# Side-chain changes in a minibinder against a phage head-tail joining protein

The target is a phage head-tail joining protein from an unclassified Pseudovibrio, possibly just one domain of it.

Target sequence: MEFFASAIDLIFADDSMARTAVYRRQGRGDAIPVRIILRSPDALQQYNGGRFRQDAVFIDVRVSEVPELSKHDTFEFLADDGIPSGQIYEITGEPGRDRERLIWQGEAASL

Starting binder, 87 residues: SKEMYKKFKRGMKLFKKVMKHKKREIKEAKQAVKTASGGADLAKAEADLADAFRQRELAIAQHRAYFQEHFPQYIDEFDATAEMLKQ

The site centers on a helical stretch of the target that displays hydrophobic F3, F4, A7, L10 and I11. Nearby target loops add D14, S16, M17, R99 and E100. The binder meets this surface with two helices.

All structures and binding effects here come from computer prediction, with none measured in the lab. Each variant is compared with its parent, the best design up to that point.

## 1. K17W + H21R

With K17W + H21R, predicted binding improves greatly. In binder helix 1, K17 has no stable partner, whereas W17 lies against target I11, M17, I37 and R39. R21 keeps the histidine's hydrogen bond to the target S16 backbone and adds bonds to the backbone of target M17 and L38.

The broad indole ring plausibly bridges the target's helix and strand, while arginine offers long-reaching hydrogen-bond donors. Neither change is tested alone here, and both carry forward.

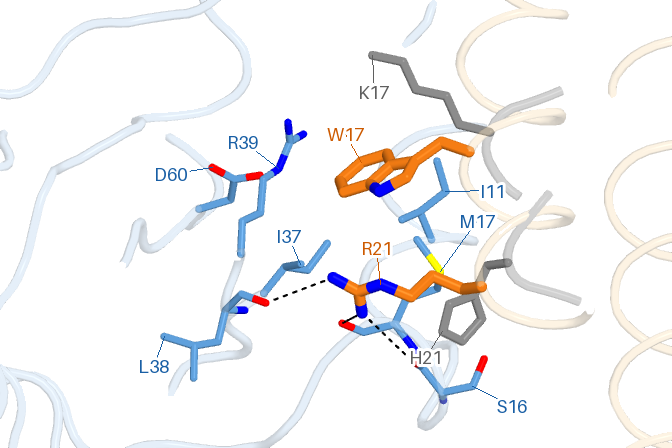
K17W + H21R, with old side chains gray, new ones orange, and target residues including I11, S16, M17, I37 and R39 blue. Throughout, dashed lines are the polar contacts of just the one model drawn; the text follows the consensus of the predictions, so the two can differ.

## 2. R10Y + E25Q

The calculations indicate that R10Y + E25Q is neutral toward complex formation. In helix 1, R10 touches target F4 and forms a salt bridge with target E100, but sits near the target's positively charged R99. Y10 contacts all three and hydrogen-bonds to target D98. Binder Q25 adds hydrogen bonds to target S16, which E25 only rests against. The new contacts may simply offset the lost salt bridge. The parent stays.

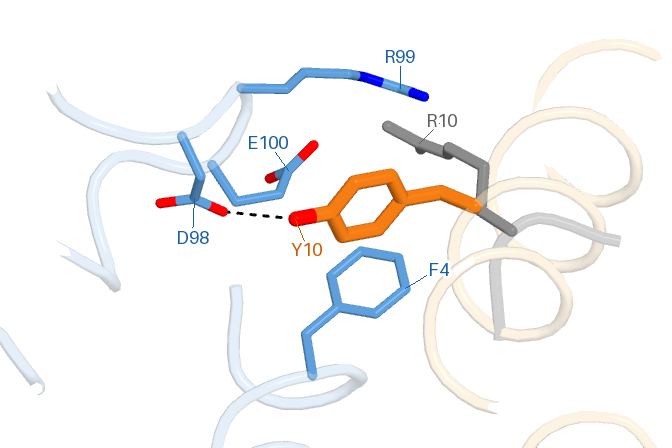
R10Y beside target F4, D98, R99 and E100.

## 3. R10I + H63N

If R10I + H63N is introduced, binding is expected to weaken sharply. In the parent, R10 pairs with target E100, and H63 in helix 2 sits against target L10 and I11. The variant cannot be placed reliably on the target, so its contacts are unknown. Isoleucine cannot form the salt bridge and asparagine offers less packing surface, but either change could be responsible. Both are dropped.

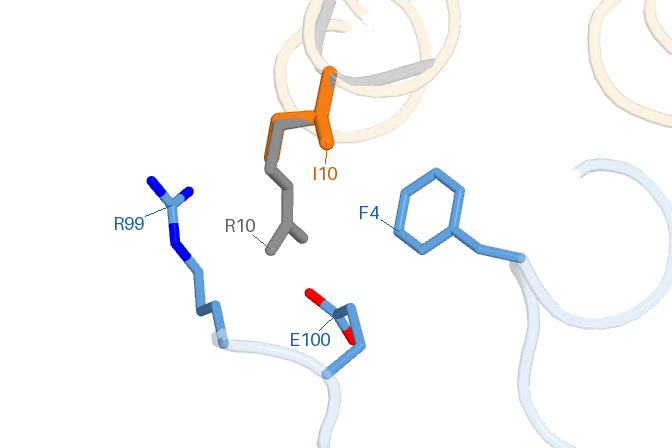
R10I overlaid on the parent's pose, near target F4, R99 and E100.

## 4. F71V

F71V is predicted to be unfavorable for binding. This binder loop position touches target F3 with either side chain. Elsewhere, binder L14 and Y66 gain contacts, while E25 and Q62 lose theirs with target S16 and L10, respectively. A small, branched valine probably covers the target's phenyl ring less well than another aromatic does, and F71 stays.

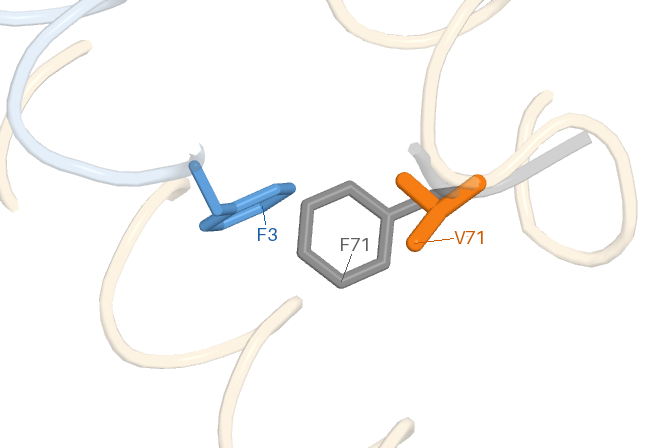
F71V next to target F3.

## 5. E25Y + H63L

Checked in silico, E25Y + H63L looks like a downgrade. Binder Y25 rests on target S16 much as glutamate does. L63, however, only grazes target A7 and L10, where histidine sits against L10 and I11. That suggests shape matters here as well as hydrophobicity, although the tyrosine may share the blame. Neither change is kept.

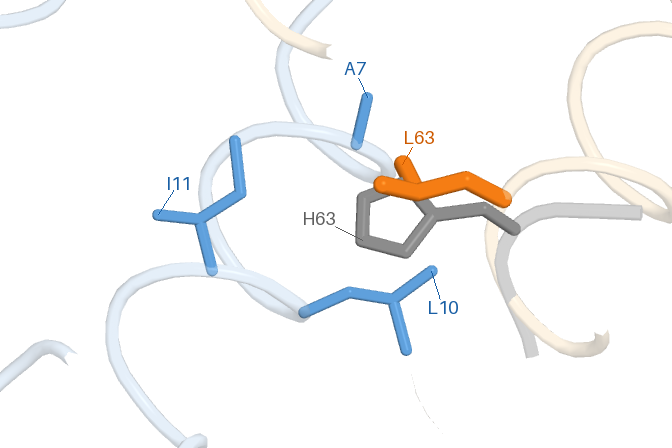
H63L with target A7, L10 and I11.

## 6. K22R

For K22R, modelled binding becomes much worse. In helix 1, K22 makes a salt bridge with target D14 and a hydrogen bond to target S16. Arginine preserves both, though binder positions 22 and 25 stop packing against that serine. The bulkier guanidinium group may fit poorly, but these small contact differences do not explain so large a drop. Lysine stays.

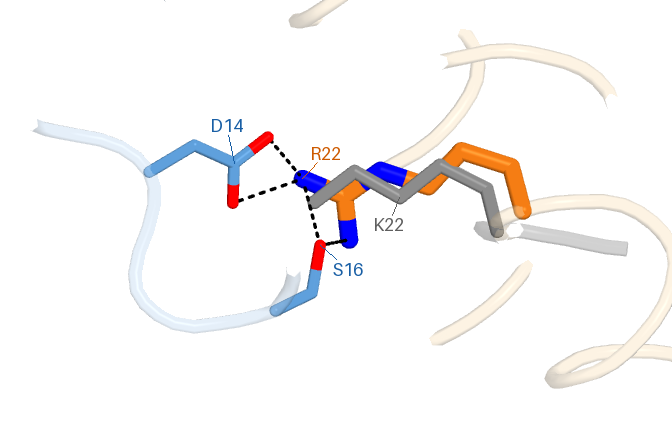
K22R beside target D14 and S16.

## 7. E25V + Q62A

The calculations indicate that E25V + Q62A favors complex formation. Binder V25 has only a glancing contact with target S16, while A62 in helix 2 maintains glutamine's contact with target L10. Binder R21 gains packing on target S16 but loses its bond to the target L38 backbone, and binder Y66 settles against target F3.

Alanine favors helices and suits a leucine neighbor, and removing glutamate may ease repulsion from target D14. Their shares cannot be separated. This variant becomes the parent.

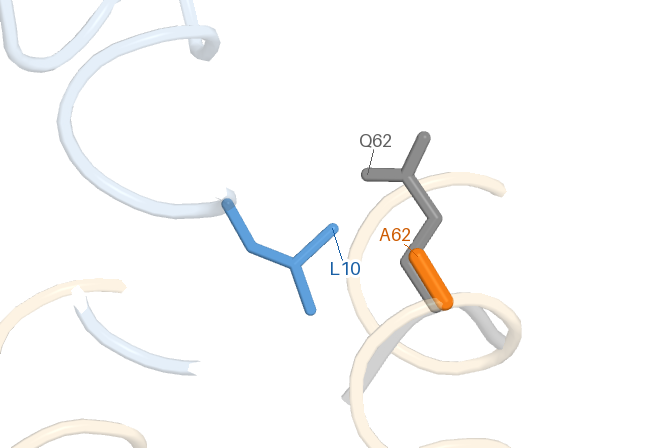
Q62A next to target L10.

## 8. A62Q + H63N

Introduce A62Q + H63N, and binding is predicted to weaken. The restored Q62 still touches target L10, but N63 loses histidine's hold on that residue and finds no lasting replacement. Other contacts shift, with binder V18 leaving target M17. Both variants containing N63 fare poorly, which casts suspicion on asparagine without isolating it. The parent is unchanged.

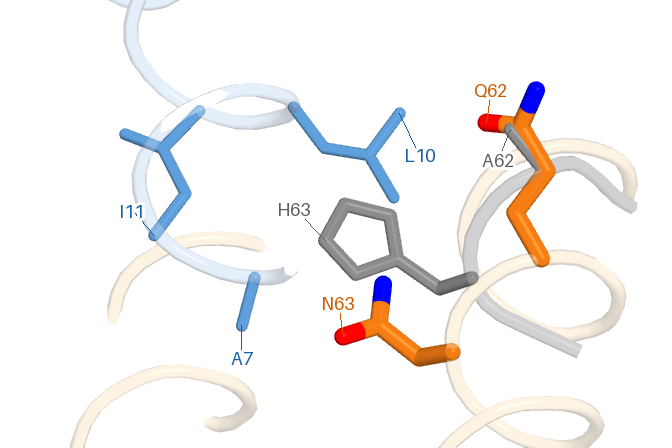
A62Q + H63N with target A7, L10 and I11.

## 9. H63F

H63F is computed to be neutral for binding. Phenylalanine reaches target I11 as well as L10, the parent histidine's partner. Meanwhile target F3 gains binder F67, but loses binder M4 and K7 and its backbone hydrogen bond from Y66. The local gain may be cancelled by this rearrangement, and H63 remains.

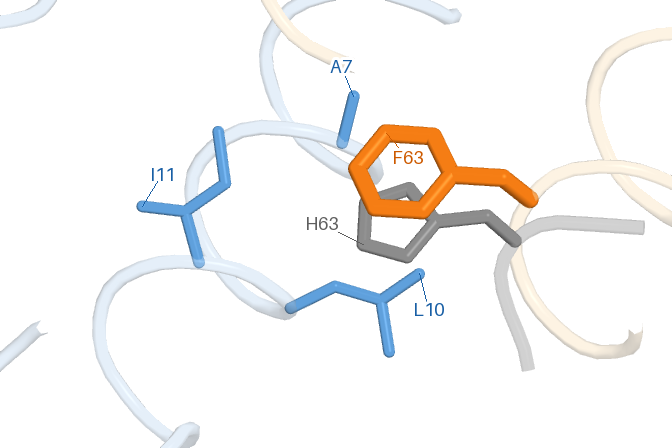
H63F beside target A7, L10 and I11.

## 10. R10Y + K20G

In silico, R10Y + K20G looks like a wash. Y10 again trades the salt bridge for packing against target R99 and E100 and a hydrogen bond to target D98, while staying on target F4. Binder position 20 makes no consistent target contact as lysine or glycine. Glycine tends to destabilize helices, but no net cost shows here. Neither change carries forward.

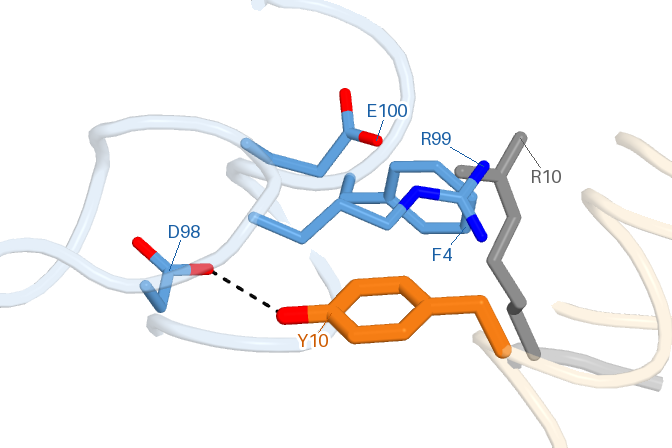
R10Y among target F4, D98, R99 and E100.

## 11. Y66L

With Y66L, predicted binding improves. In helix 2, tyrosine contacts target F3 and A7 and hydrogen-bonds to the F3 backbone. Leucine gives up that bond, keeps both packing partners and adds target S6. Binder L14, F67 and H70 pick up target F4, F3 and E2, respectively, while binder M4 and K7 leave F3.

The smaller nonpolar side chain may let the helices nest more closely, which could be worth more than the hydrogen bond. L66 joins the parent.

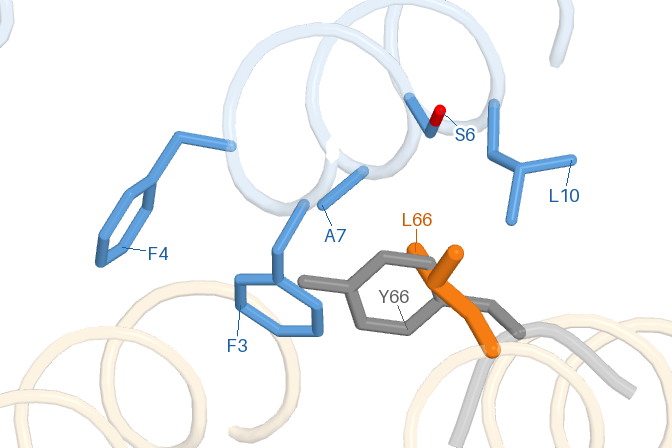
Y66L with target F3, F4, S6, A7 and L10.

## 12. R21D

The calculations show R21D to be neutral toward complex formation. Aspartate retains arginine's packing on target S16 and M17 and hydrogen-bonds to the serine, although it sits near the target's negative D14. Binder R24 takes over the bond to the target S16 backbone, which may explain why a charge reversal is tolerated. R21 is retained.

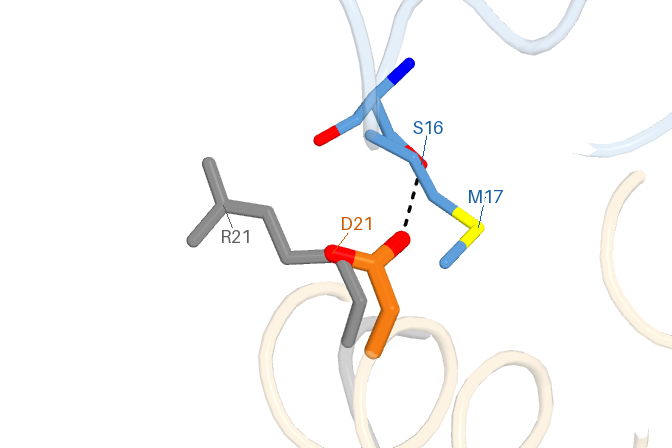
R21D beside target S16 and M17.

## 13. H63S

If H63S goes in, binding is expected to stay about the same. Serine only brushes target L10, where histidine packs against it, and nothing else shifts. Reduced contact at binder position 63 therefore seems insufficient to explain the poor variants containing leucine or asparagine. The parent keeps histidine.

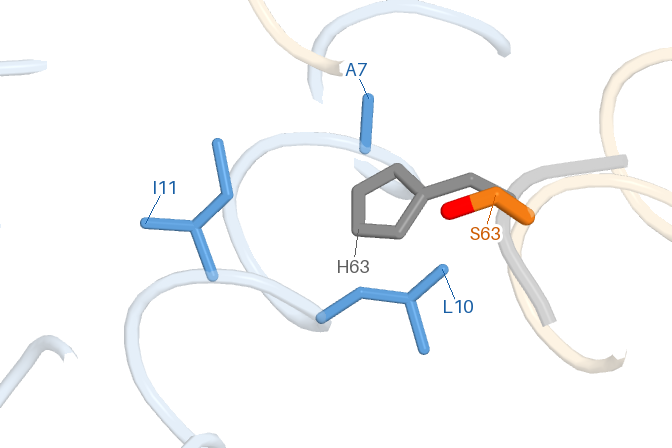
H63S near target A7, L10 and I11.

## 14. R21N

R21N is predicted to be neutral for binding. Asparagine preserves the bond to the target S16 backbone and the contact with target M17, and adds a further bond to that serine. Binder R24 also reaches the same backbone. A short polar side chain apparently serves as well as arginine, and the parent stands.

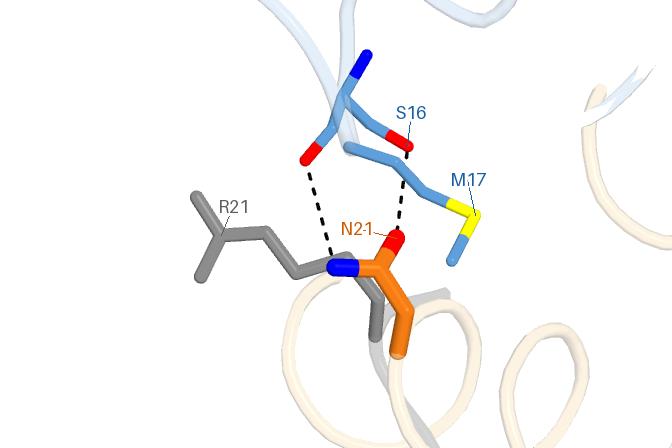
R21N with target S16 and M17.

## 15. A59S + H63F

Checked computationally, A59S + H63F comes out even. Binder position 59 in helix 2 scarcely reaches target D14 with either residue. F63 extends histidine's contact with target L10 to A7 and I11, yet broader coverage again brings no predicted benefit. Both changes are set aside.

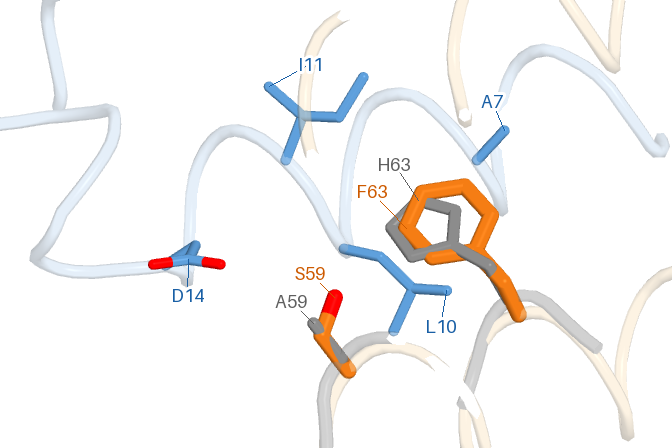
A59S + H63F beside target A7, L10, I11 and D14.

## 16. F67M

For F67M, modelled binding holds. Methionine takes over phenylalanine's contact from helix 2 to target F3, while binder H70 loses target E2. A flexible hydrophobic chain seems an adequate substitute for the ring, but F67 stays.

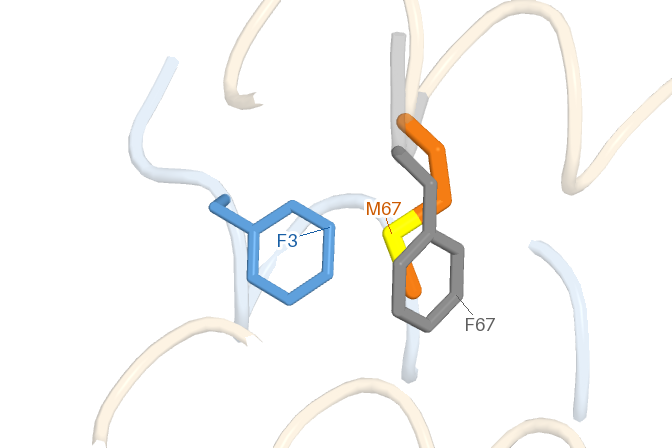
F67M next to target F3.

## 17. R10Q + F71Y

The calculations indicate that R10Q + F71Y makes little difference to complex formation. Binder Q10 stays on target F4 but loses both the attraction to target E100 and the repulsion from target R99, which may roughly cancel. Binder Y71 preserves the aromatic contact with target F3. Neither change is adopted.

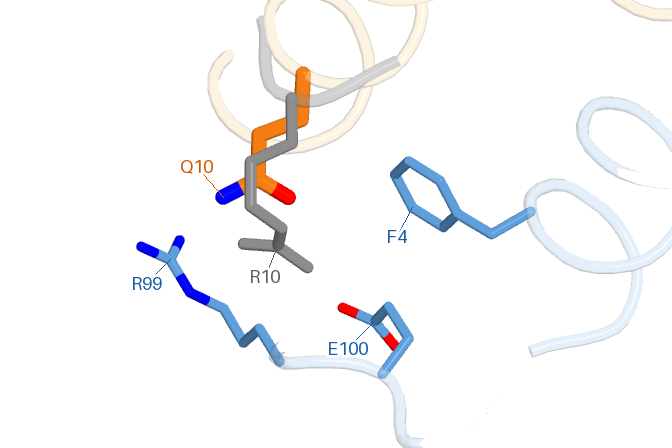
R10Q with target F4, R99 and E100.

## 18. K7Q + R21M

If K7Q + R21M is introduced, predicted binding stays about level. In helix 1, Q7 touches target F4 as lysine does. M21 loses arginine's backbone hydrogen bond but still lies against target S16 and M17, suggesting that the bond is dispensable. The parent is retained.

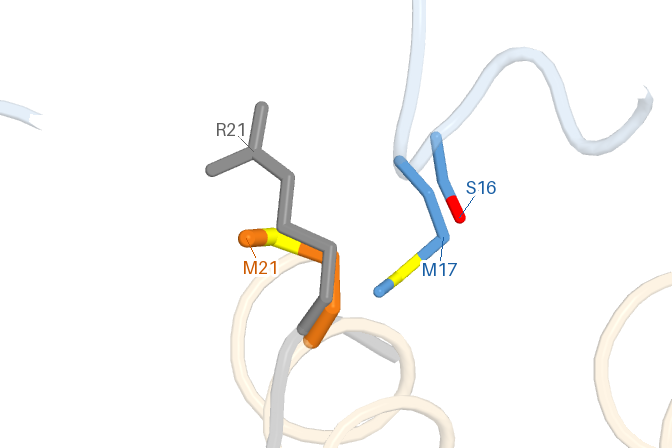
R21M beside target S16 and M17.

## The best design and what this target wants

The best design is variant 11, carrying K17W + H21R + E25V + Q62A + Y66L. Its predicted binding is far better than that of the start, and its interface is modelled with confidence.

Final sequence: SKEMYKKFKRGMKLFKWVMKRKKRVIKEAKQAVKTASGGADLAKAEADLADAFRQRELAIAAHRALFQEHFPQYIDEFDATAEMLKQ

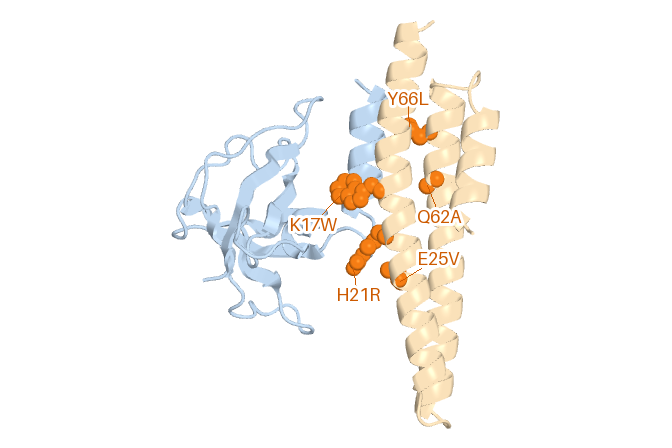
The whole final complex, with the target pale blue, the binder pale orange, and side chains that differ from the start as orange spheres.

On binder helix 1, the predictions favor a hydrophobic face of L14, W17 and V18 around target I11, with the large aromatic at 17 also reaching target M17, I37 and R39. Tryptophan is the likelier source of the large gain, an inference from binder position 21 accepting aspartate, asparagine and methionine. At binder position 22, they favor lysine, paired with target D14 and S16. Binder positions 7 and 10 cover target F4 without appearing to need a positive charge.

On helix 2 and the following loop, they favor compact nonpolar packing: leucine at 66, alanine at 62 (together with valine at 25), a hydrophobic residue at 67 and an aromatic at 71, the last two against target F3. Binder position 63 accepts histidine, phenylalanine or serine.

The predictions argue against K22R and F71V, each tested alone. R10I, E25Y, H63L and H63N also deserve caution, although they appear only in pairs.